# Reading a CAP-Gly Surface Through One Nanobody

Start with a glutamate. It sits on a strand of the target, charged and exposed, with greasy neighbours close by. What should a binder place against a residue like that, and what should it keep away?

The target is a CAP-Gly domain-containing protein from Bilateria, and the binder is a nanobody. Structures and outcomes here are all computed: each result is a predicted change in binding, and nobody has measured it. Whether any of these designs really binds is unknown.

Target sequence: MGKYNPEEAARREAEKKREEEEEENAVKKIAVNDRCLVSVPGQPVRKGQVMYVGKTEFKPGWWVGIKYDEPMGKNDGTVAGKQYFSCAPKYGGFVKPIHVEVGDFPEDDDLGLDDEL

Starting binder sequence: QVQLQESGGGLVQAGGSLRLSCAASGRTSSIPLVGWFRQAPGKEREFVATIFLRSGHSYYTDSVKGRFTISRDNAKNTVYLQMNSLKPDDTAVYYCAALDYGRVSGRSLEDSGYWGQGTQVTVSS

The two are predicted to dock like this:
């Protein structure tokens, strides 16, 4: 019999439950079609629209699918053969809910050109 | 234009605690994201933690998870970093940075953020 520690096992289970509750609470504040800001350390901050909120087949836990305003994602809404949403290639991505802030993040109009002007 | 002022640094023995503050002033209503970074002597600046100001969602580098907590008080325009169980390796100048994302997208917090002047944290063994 290996080294069983019931106190360590209980601590690990309590931490797993807490993490699941935090993730669930975060995802409840995020709805499909919300405008959002996405921040993942080491990556540019990106704006986009929430296209999917839920569980996935590629990894456990809650996931948020985003259509970015620029081609700064990894997919087109399909991952490993399953389509979660649809967008142009490289505009789609999936991130954990903790990386997503919904709010008043309108698309930039840098391409709108006030150029007469 | 936003100004950031860090405070709360100092000398502490290993195992001790410090609470850093990052107070923002100026045009703060357009700031969605604040982060803490640190730079040890002879090393590059590294990410420590970020927080979204509206939701409170936060993220930490692995080496500080479980020891550091980032939080905010939006009424005071202040973000905090509670640092517990400090180690000598945590010795660094700590900087806060805030992103004004109103007219610029696709930029990292490090590249486009407003920065404070830094506060020294020294952890003795």
């Amino acid at each position: 019999m290996g080294k069983y520690n019931p106190e360590e096992a209980a601590r690990r289970e309590a931490e797993k439950k807490r993490e699941e509750e935090e993730e669930e609470n975060a995802v409840k504040k995020i709805a499909v079609n919300d405008r959002c800001l996405v921040s993942v350390p080491g990556q540019p901050v990106r704006k986009g629209q929430v296209m999917y909120v839920g569980k996935t087949e590629f990894k456990p836990g809650w996931w948020v699918g985003i259509k970015y305003d620029e081609p700064m994602g990894k997919n087109d809404g399909t991952v490993a053969g399953k389509q979660y949403f649809s967008c142009a290639p490289k505009y789609g991505g999936f991130v954990k809910p903790i990386h997503v802030e919904v709010g008043d993040f309108p698309e930039d109009d840098d391409l709108g050109l006030d150029d007469e002007l | 234009q936003v100004q950031l002022q860090e405070s709360g640094g100092g000398l502490v023995q290993a195992g001790g605690s410090l609470r850093l503050s990052c107070a923002a002033s100026g045009r703060t209503s357009s700031i969605p994201l604040v982060g803490w970074f640190r730079q040890a002597p002879g090393k590059e600046r590294e990410f420590v933690a970020t927080i979204f100001l509206r939701s409170g969602h936060s993220y930490y580098t692995d080496s500080v998870k479980g020891r550091f907590t980032i939080s905010r008080d939006n009424a005071k325009n202040t973000v905090y970093l509670q640092m517990n169980s400090l180690k000598p390796d945590d010795t660094a100048v700590y900087y806060c940075a805030a992103l004004d994302y109103g007219r610029v997208s696709g930029r990292s917090l490090e590249d486009s953020g407003y920065w404070g002047q830094g506060t020294q944290v020294t952890v003795s063994s």

Residues are numbered sequentially along each chain, not by an antibody scheme. The glutamate is the target's E101. In the starting model, three residues of the binder's CDR2 meet it: F52, R54 and S55. CDR1 lies near the target's L37 and S39, while CDR3 reaches V45 and the acidic D108. This starting design is the first current lead.

## CDR1 and CDR2 against the strands

Does L33W sacrifice binding strength? Yes, a large share of it, by prediction. L33, in the binder's CDR1, rests against the target's S39. With tryptophan there, the model finds no placement it can trust, so there are no new contacts to read. Tryptophan is much larger than leucine, and perhaps the space is too small for it. The current lead stays.

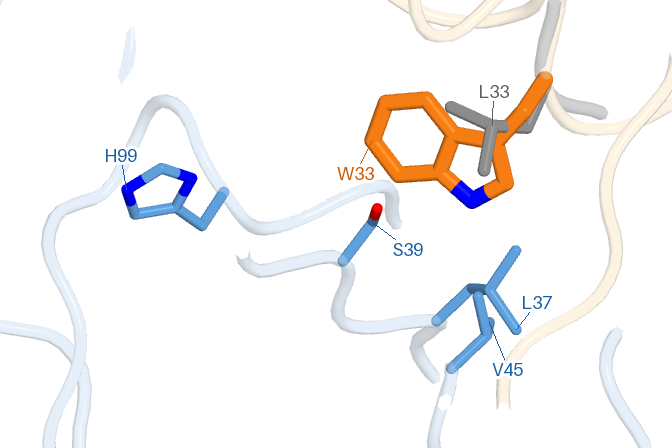
Close-up of L33W laid onto the earlier design's pose, with the old side chain in gray, the new one in orange and the target's L37, S39, V45 and H99 in blue. Only one of the repeated predictions is pictured each time, with dashes for its possible hydrogen bonds; a bond that most other predictions lack is treated as absent in the text.

Would the binder hold the target more firmly with R54F? No, less firmly, the prediction says. In CDR2, R54 bonds through its backbone to the target's E101 and through its side chain to the backbone of V102. F54 keeps the first bond, loses the second, and lies against E101 and F105. S55 even gains a backbone bond to the target's K29. An aromatic ring beside a charged glutamate may be a poor match. The mutation is not carried forward.

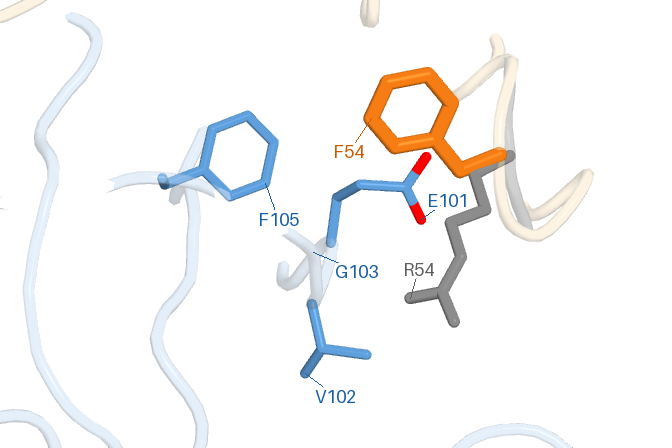
Close-up of R54F, with the target's E101, V102, G103 and F105.

Choose one label for F52Y together with S55R: beneficial, detrimental or neutral? Detrimental, and strongly so in the model. F52 lies across the target's S39, H99, V100 and E101, and its neighbour S55 hydrogen-bonds to E101 through both backbone and side chain. The changed pair yields no dependable pose. Tyrosine adds a polar group to a largely greasy contact and arginine adds bulk, either of which could hurt, but the pair cannot be split. The starting design remains the lead.

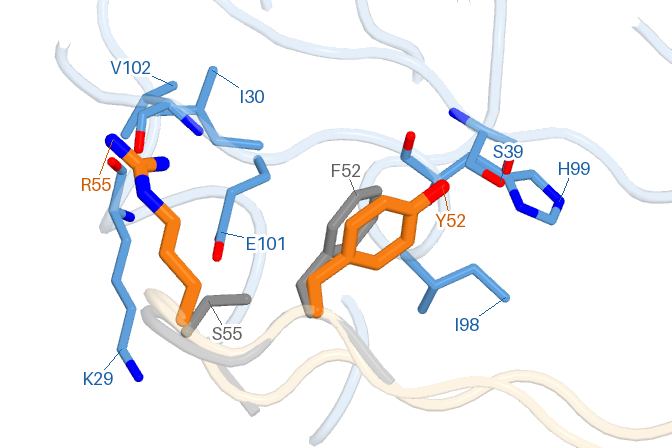
Close-up of F52Y and S55R laid onto the earlier design's pose, with the target's K29, I30, S39, I98, H99, E101 and V102.

## From the CDR3 tip back to CDR2

Does S108T sacrifice binding strength? No, predicted strength is about the same. S108, in CDR3, only grazes the target's Q43, P44 and V45. T108 settles against P44, a modest gain in greasy contact that seems too small to matter. The current lead is kept unchanged.

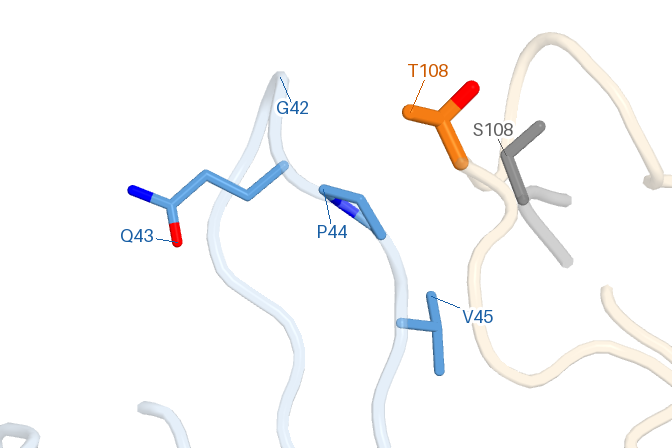
Close-up of S108T, with the target's G42, Q43, P44 and V45.

Suppose L33I and R54Y arrive together: is the grip firmer? No, it is predicted to be weaker. I33 turns from the target's S39 to L37 and V45. Y54 keeps the backbone bond to E101, loses the side-chain bond to V102, and leans on E101 and F105. S55 gains a backbone bond to K29, while G106 in CDR3 loses its backbone bond to V45. The ring beside E101 is again a plausible problem, though L33I may share the blame. This candidate is set aside.

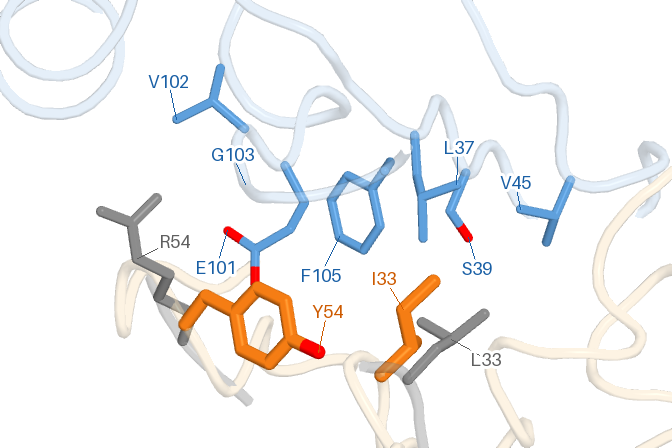
Close-up of L33I and R54Y, with the target's L37, S39, V45, E101, V102, G103 and F105.

What label suits G102R: beneficial, detrimental or neutral? Beneficial, by prediction, and it becomes the current lead. G102 in CDR3 has no steady contact with the target. R102 brushes K47 and D108, while G106 loses its backbone bond to V45. Attraction between arginine and the acidic D108 may help, but the contacts are faint and K47 carries the same charge as arginine, so they explain the gain only in part.

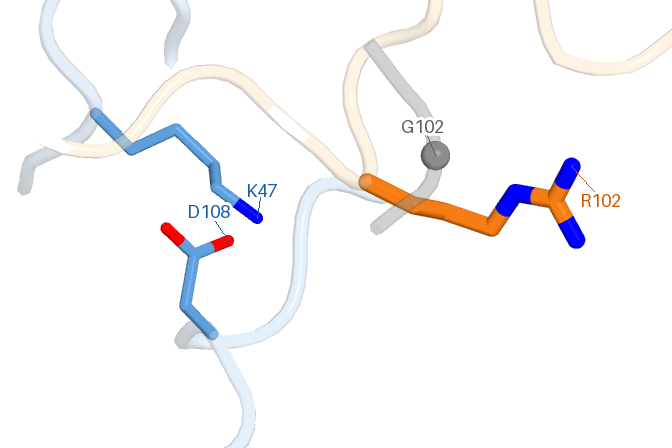
Close-up of G102R, with the target's K47 and D108.

On this new lead, do S55Y and H57Y sacrifice strength? Yes, the model expects weaker binding. S55 gives up its bonds to the target's E101, and Y55 lies against K29 instead. H57, also in CDR2, starts out against A26 and I98 with a side-chain bond to the backbone of P97; Y57 keeps only A26. Two bulky rings seem to replace polar contacts with less useful ones, though which mutation costs more is unclear. The G102R design stays in front.

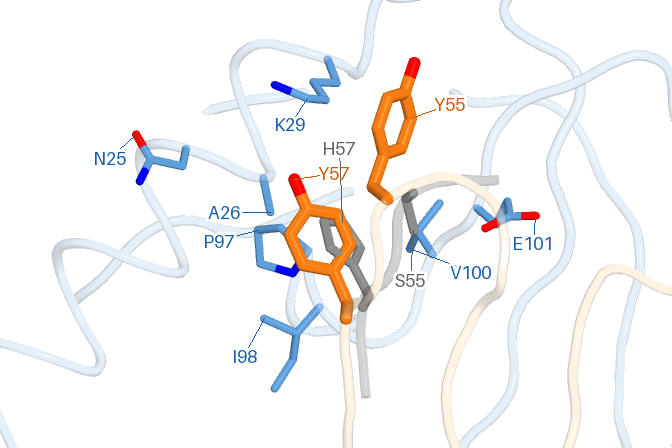
Close-up of S55Y and H57Y, with the target's N25, A26, K29, P97, I98, V100 and E101.

Would S58A make the binder hold on more firmly? No, about as firmly as before, in the prediction. S58 in CDR2 merely skims the target's I98, and A58 has no steady contact at all. Nearby, H57 also loses its contact with I98. A small side chain at the margin probably has little to give up. The lead does not change.

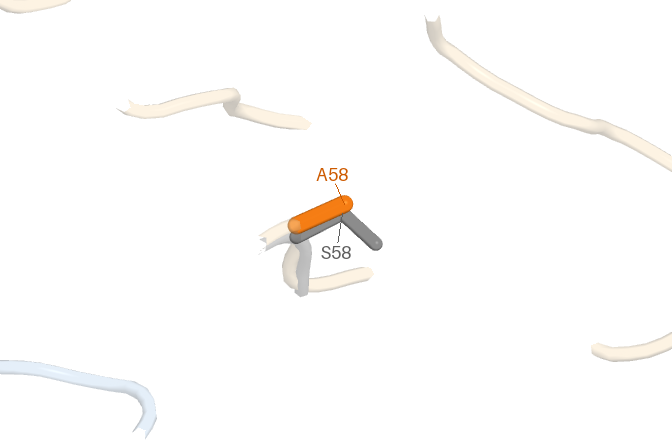
Close-up of S58A, where no target residue is close enough to be drawn.

## CDR3 beside the acidic loop

How should R103V with R107D be labelled: beneficial, detrimental or neutral? Detrimental, with a large predicted loss. In CDR3, R103 lightly touches the target's L113 and D114, and R107 shares a backbone-to-backbone bond with V45. The model cannot place the altered pair reliably. Both mutations remove positive charge near a target rich in acids, and R107D adds a negative one, so repulsion is a reasonable suspect. Neither is carried forward.

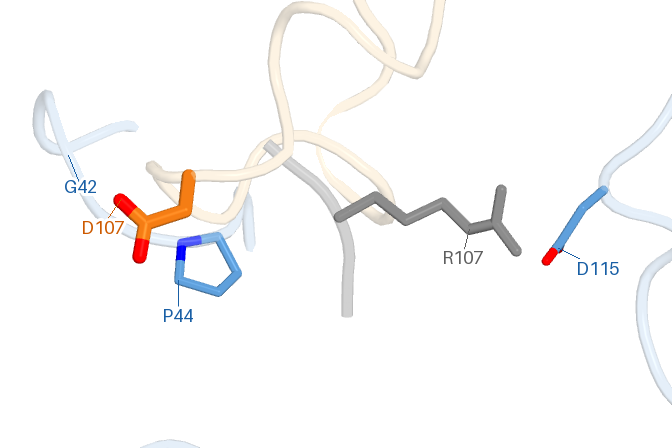
Close-up of R107D laid onto the earlier design's pose, with the target's G42, P44 and D115.

Does Y101F sacrifice binding strength? No, strength is predicted to hold level. Y101 in CDR3 bonds through its backbone to the target's K47 and rests its ring on F105. F101 does both as well. Only H57's contact with I98 disappears. The hydroxyl that separates tyrosine from phenylalanine appears to contribute little. The lead keeps its tyrosine.

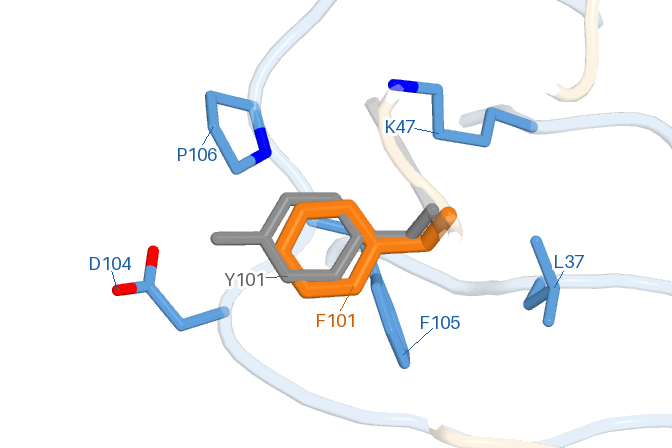
Close-up of Y101F, with the target's L37, K47, D104, F105 and P106.

With R54G and S108T combined, does the binder grip more firmly? Yes, more firmly, according to the model, and both mutations enter the new lead. G54 keeps the backbone bond to the target's E101 but gives up the side-chain bond to V102. T108 brushes G42, Q43, P44 and V45, and H57 loses I98. No contact gained here clearly accounts for the improvement. S108T alone came out level on an earlier lead, which hints at the glycine; perhaps the strand prefers little bulk at position 54.

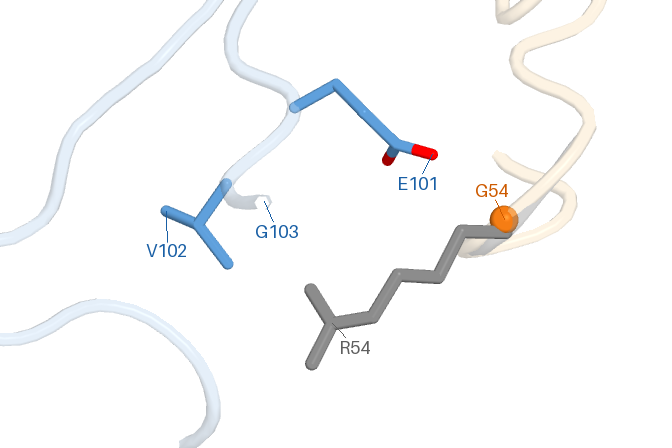
Close-up of R54G, with the target's E101, V102 and G103.

And Y101K with V104P: beneficial, detrimental or neutral? Neutral, as predicted. K101 keeps the backbone bond to the target's K47 and the contact with F105, and adds a salt bridge to D104 and a side-chain bond to that residue's backbone. P104, however, merely touches D108, where V104 had lain against V45 and K47. Elsewhere, Y59 reaches I98, L99 reaches L37, and G106 regains its bond to V45. New charge pairing may be offset by the lost valine contact, but the pair hides the balance. The lead stands.

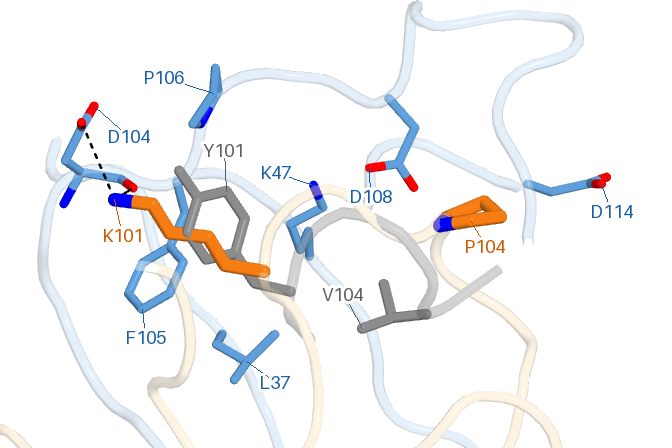
Close-up of Y101K and V104P, with the target's L37, K47, D104, F105, P106, D108 and D114.

Do F52N and G106D sacrifice binding strength? Yes, a great deal of it, by prediction. F52 covers the target's S39, H99, V100 and E101; G106, in CDR3, just touches P44 and M72. With both changed, no trustworthy pose emerges. A polar asparagine is a weak substitute for a broad aromatic contact, which may explain much of the loss, but G106D could contribute too. The lead is unchanged.

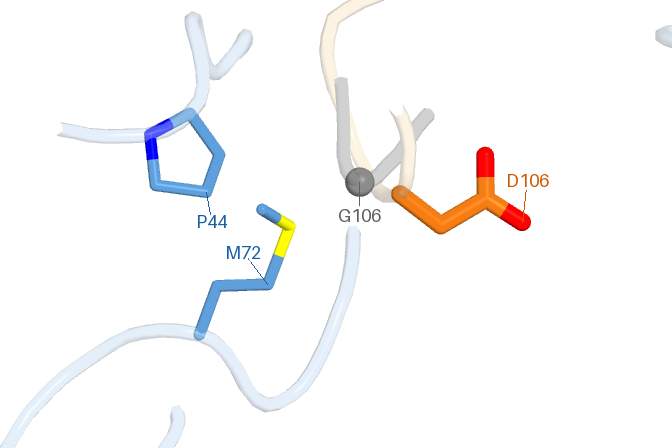
Close-up of G106D laid onto the earlier design's pose, with the target's P44 and M72.

## The aromatic side of CDR2

Would F52D and Y59F give a firmer hold? No, a far weaker one, the model predicts. F52 has the same broad contact as before, and Y59 lies against the target's P41 and H99. The new pair has no reliable placement. Aspartate puts a negative charge where F52 meets E101, so repulsion is likely part of the story, although Y59F is not tested apart from it. Both are dropped.

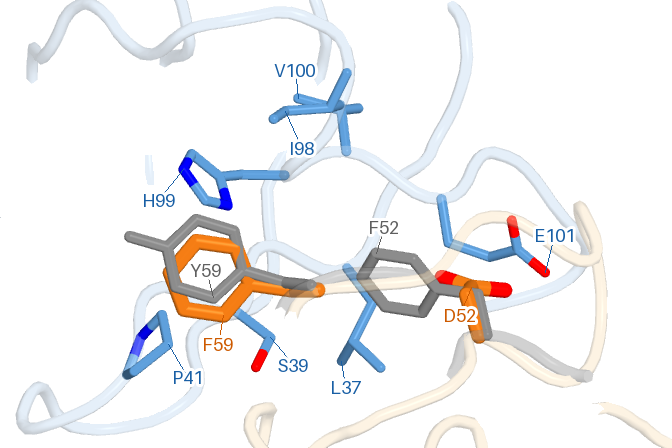
Close-up of F52D and Y59F laid onto the earlier design's pose, with the target's L37, S39, P41, I98, H99, V100 and E101.

Which label fits H57N with Y59T: beneficial, detrimental or neutral? Beneficial, in the prediction, and the pair joins the lead. H57 rests on the target's A26, whereas N57 rests on I98. T59 keeps P41 but lets go of H99. S55 gains a backbone bond to K29, yet the same bond appeared in weaker candidates, so it cannot settle the matter. Smaller polar side chains may suit this edge, but the contacts do not show which mutation matters more.

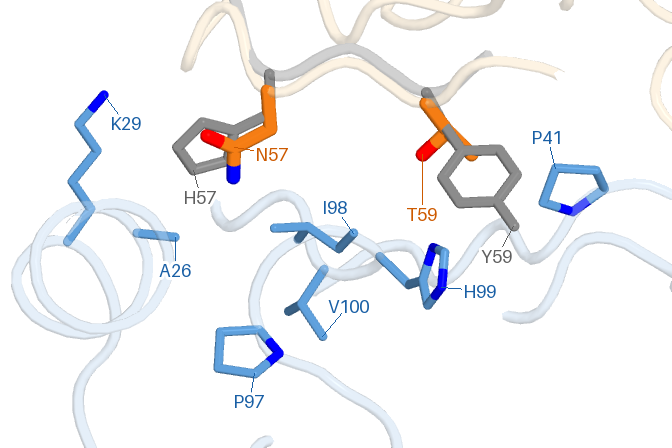
Close-up of H57N and Y59T, with the target's A26, K29, P41, P97, I98, H99 and V100.

## The whole interface

The best design overall carries G102R, R54G, S108T, H57N and Y59T, and is predicted to bind far more strongly than the starting one.

Final binder sequence: QVQLQESGGGLVQAGGSLRLSCAASGRTSSIPLVGWFRQAPGKEREFVATIFLGSGNSTYTDSVKGRFTISRDNAKNTVYLQMNSLKPDDTAVYYCAALDYRRVSGRTLEDSGYWGQGTQVTVSS

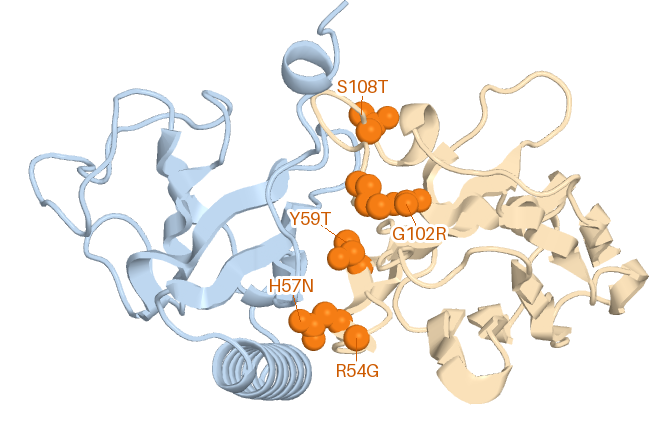
The whole final complex, with the target in pale blue, the binder in pale orange and the side chains that differ from the start as orange spheres.

So what does this target want from a binder? The predictions favor a broad, greasy anchor at F52, over S39, H99, V100 and E101. Tyrosine, asparagine and aspartate there all accompany large losses, though each came with a second mutation. They also favor leucine at 33: tryptophan alone fails badly, and isoleucine loses in a pair.

Around E101, the predictions favor keeping things small. Glycine at 54 belongs to an improved pair, while aromatic rings there accompany weaker binding. Serine at 55 keeps its bonds to E101, and arginine or tyrosine in its place appears only in losing pairs. At 57 and 59, asparagine and threonine do well together, with their separate shares unknown.

In CDR3, the target's acids make positive charge attractive. Arginine at 102 helps by itself, and removing the arginines at 103 and 107 together is costly. Position 101 is forgiving: phenylalanine matches tyrosine, and lysine breaks even beside V104P. Serine and threonine at 108 are nearly interchangeable when tested alone, as are serine and alanine at 58. What to avoid, then, is negative charge facing the acids, bulk crowding E101, and any polar replacement for F52.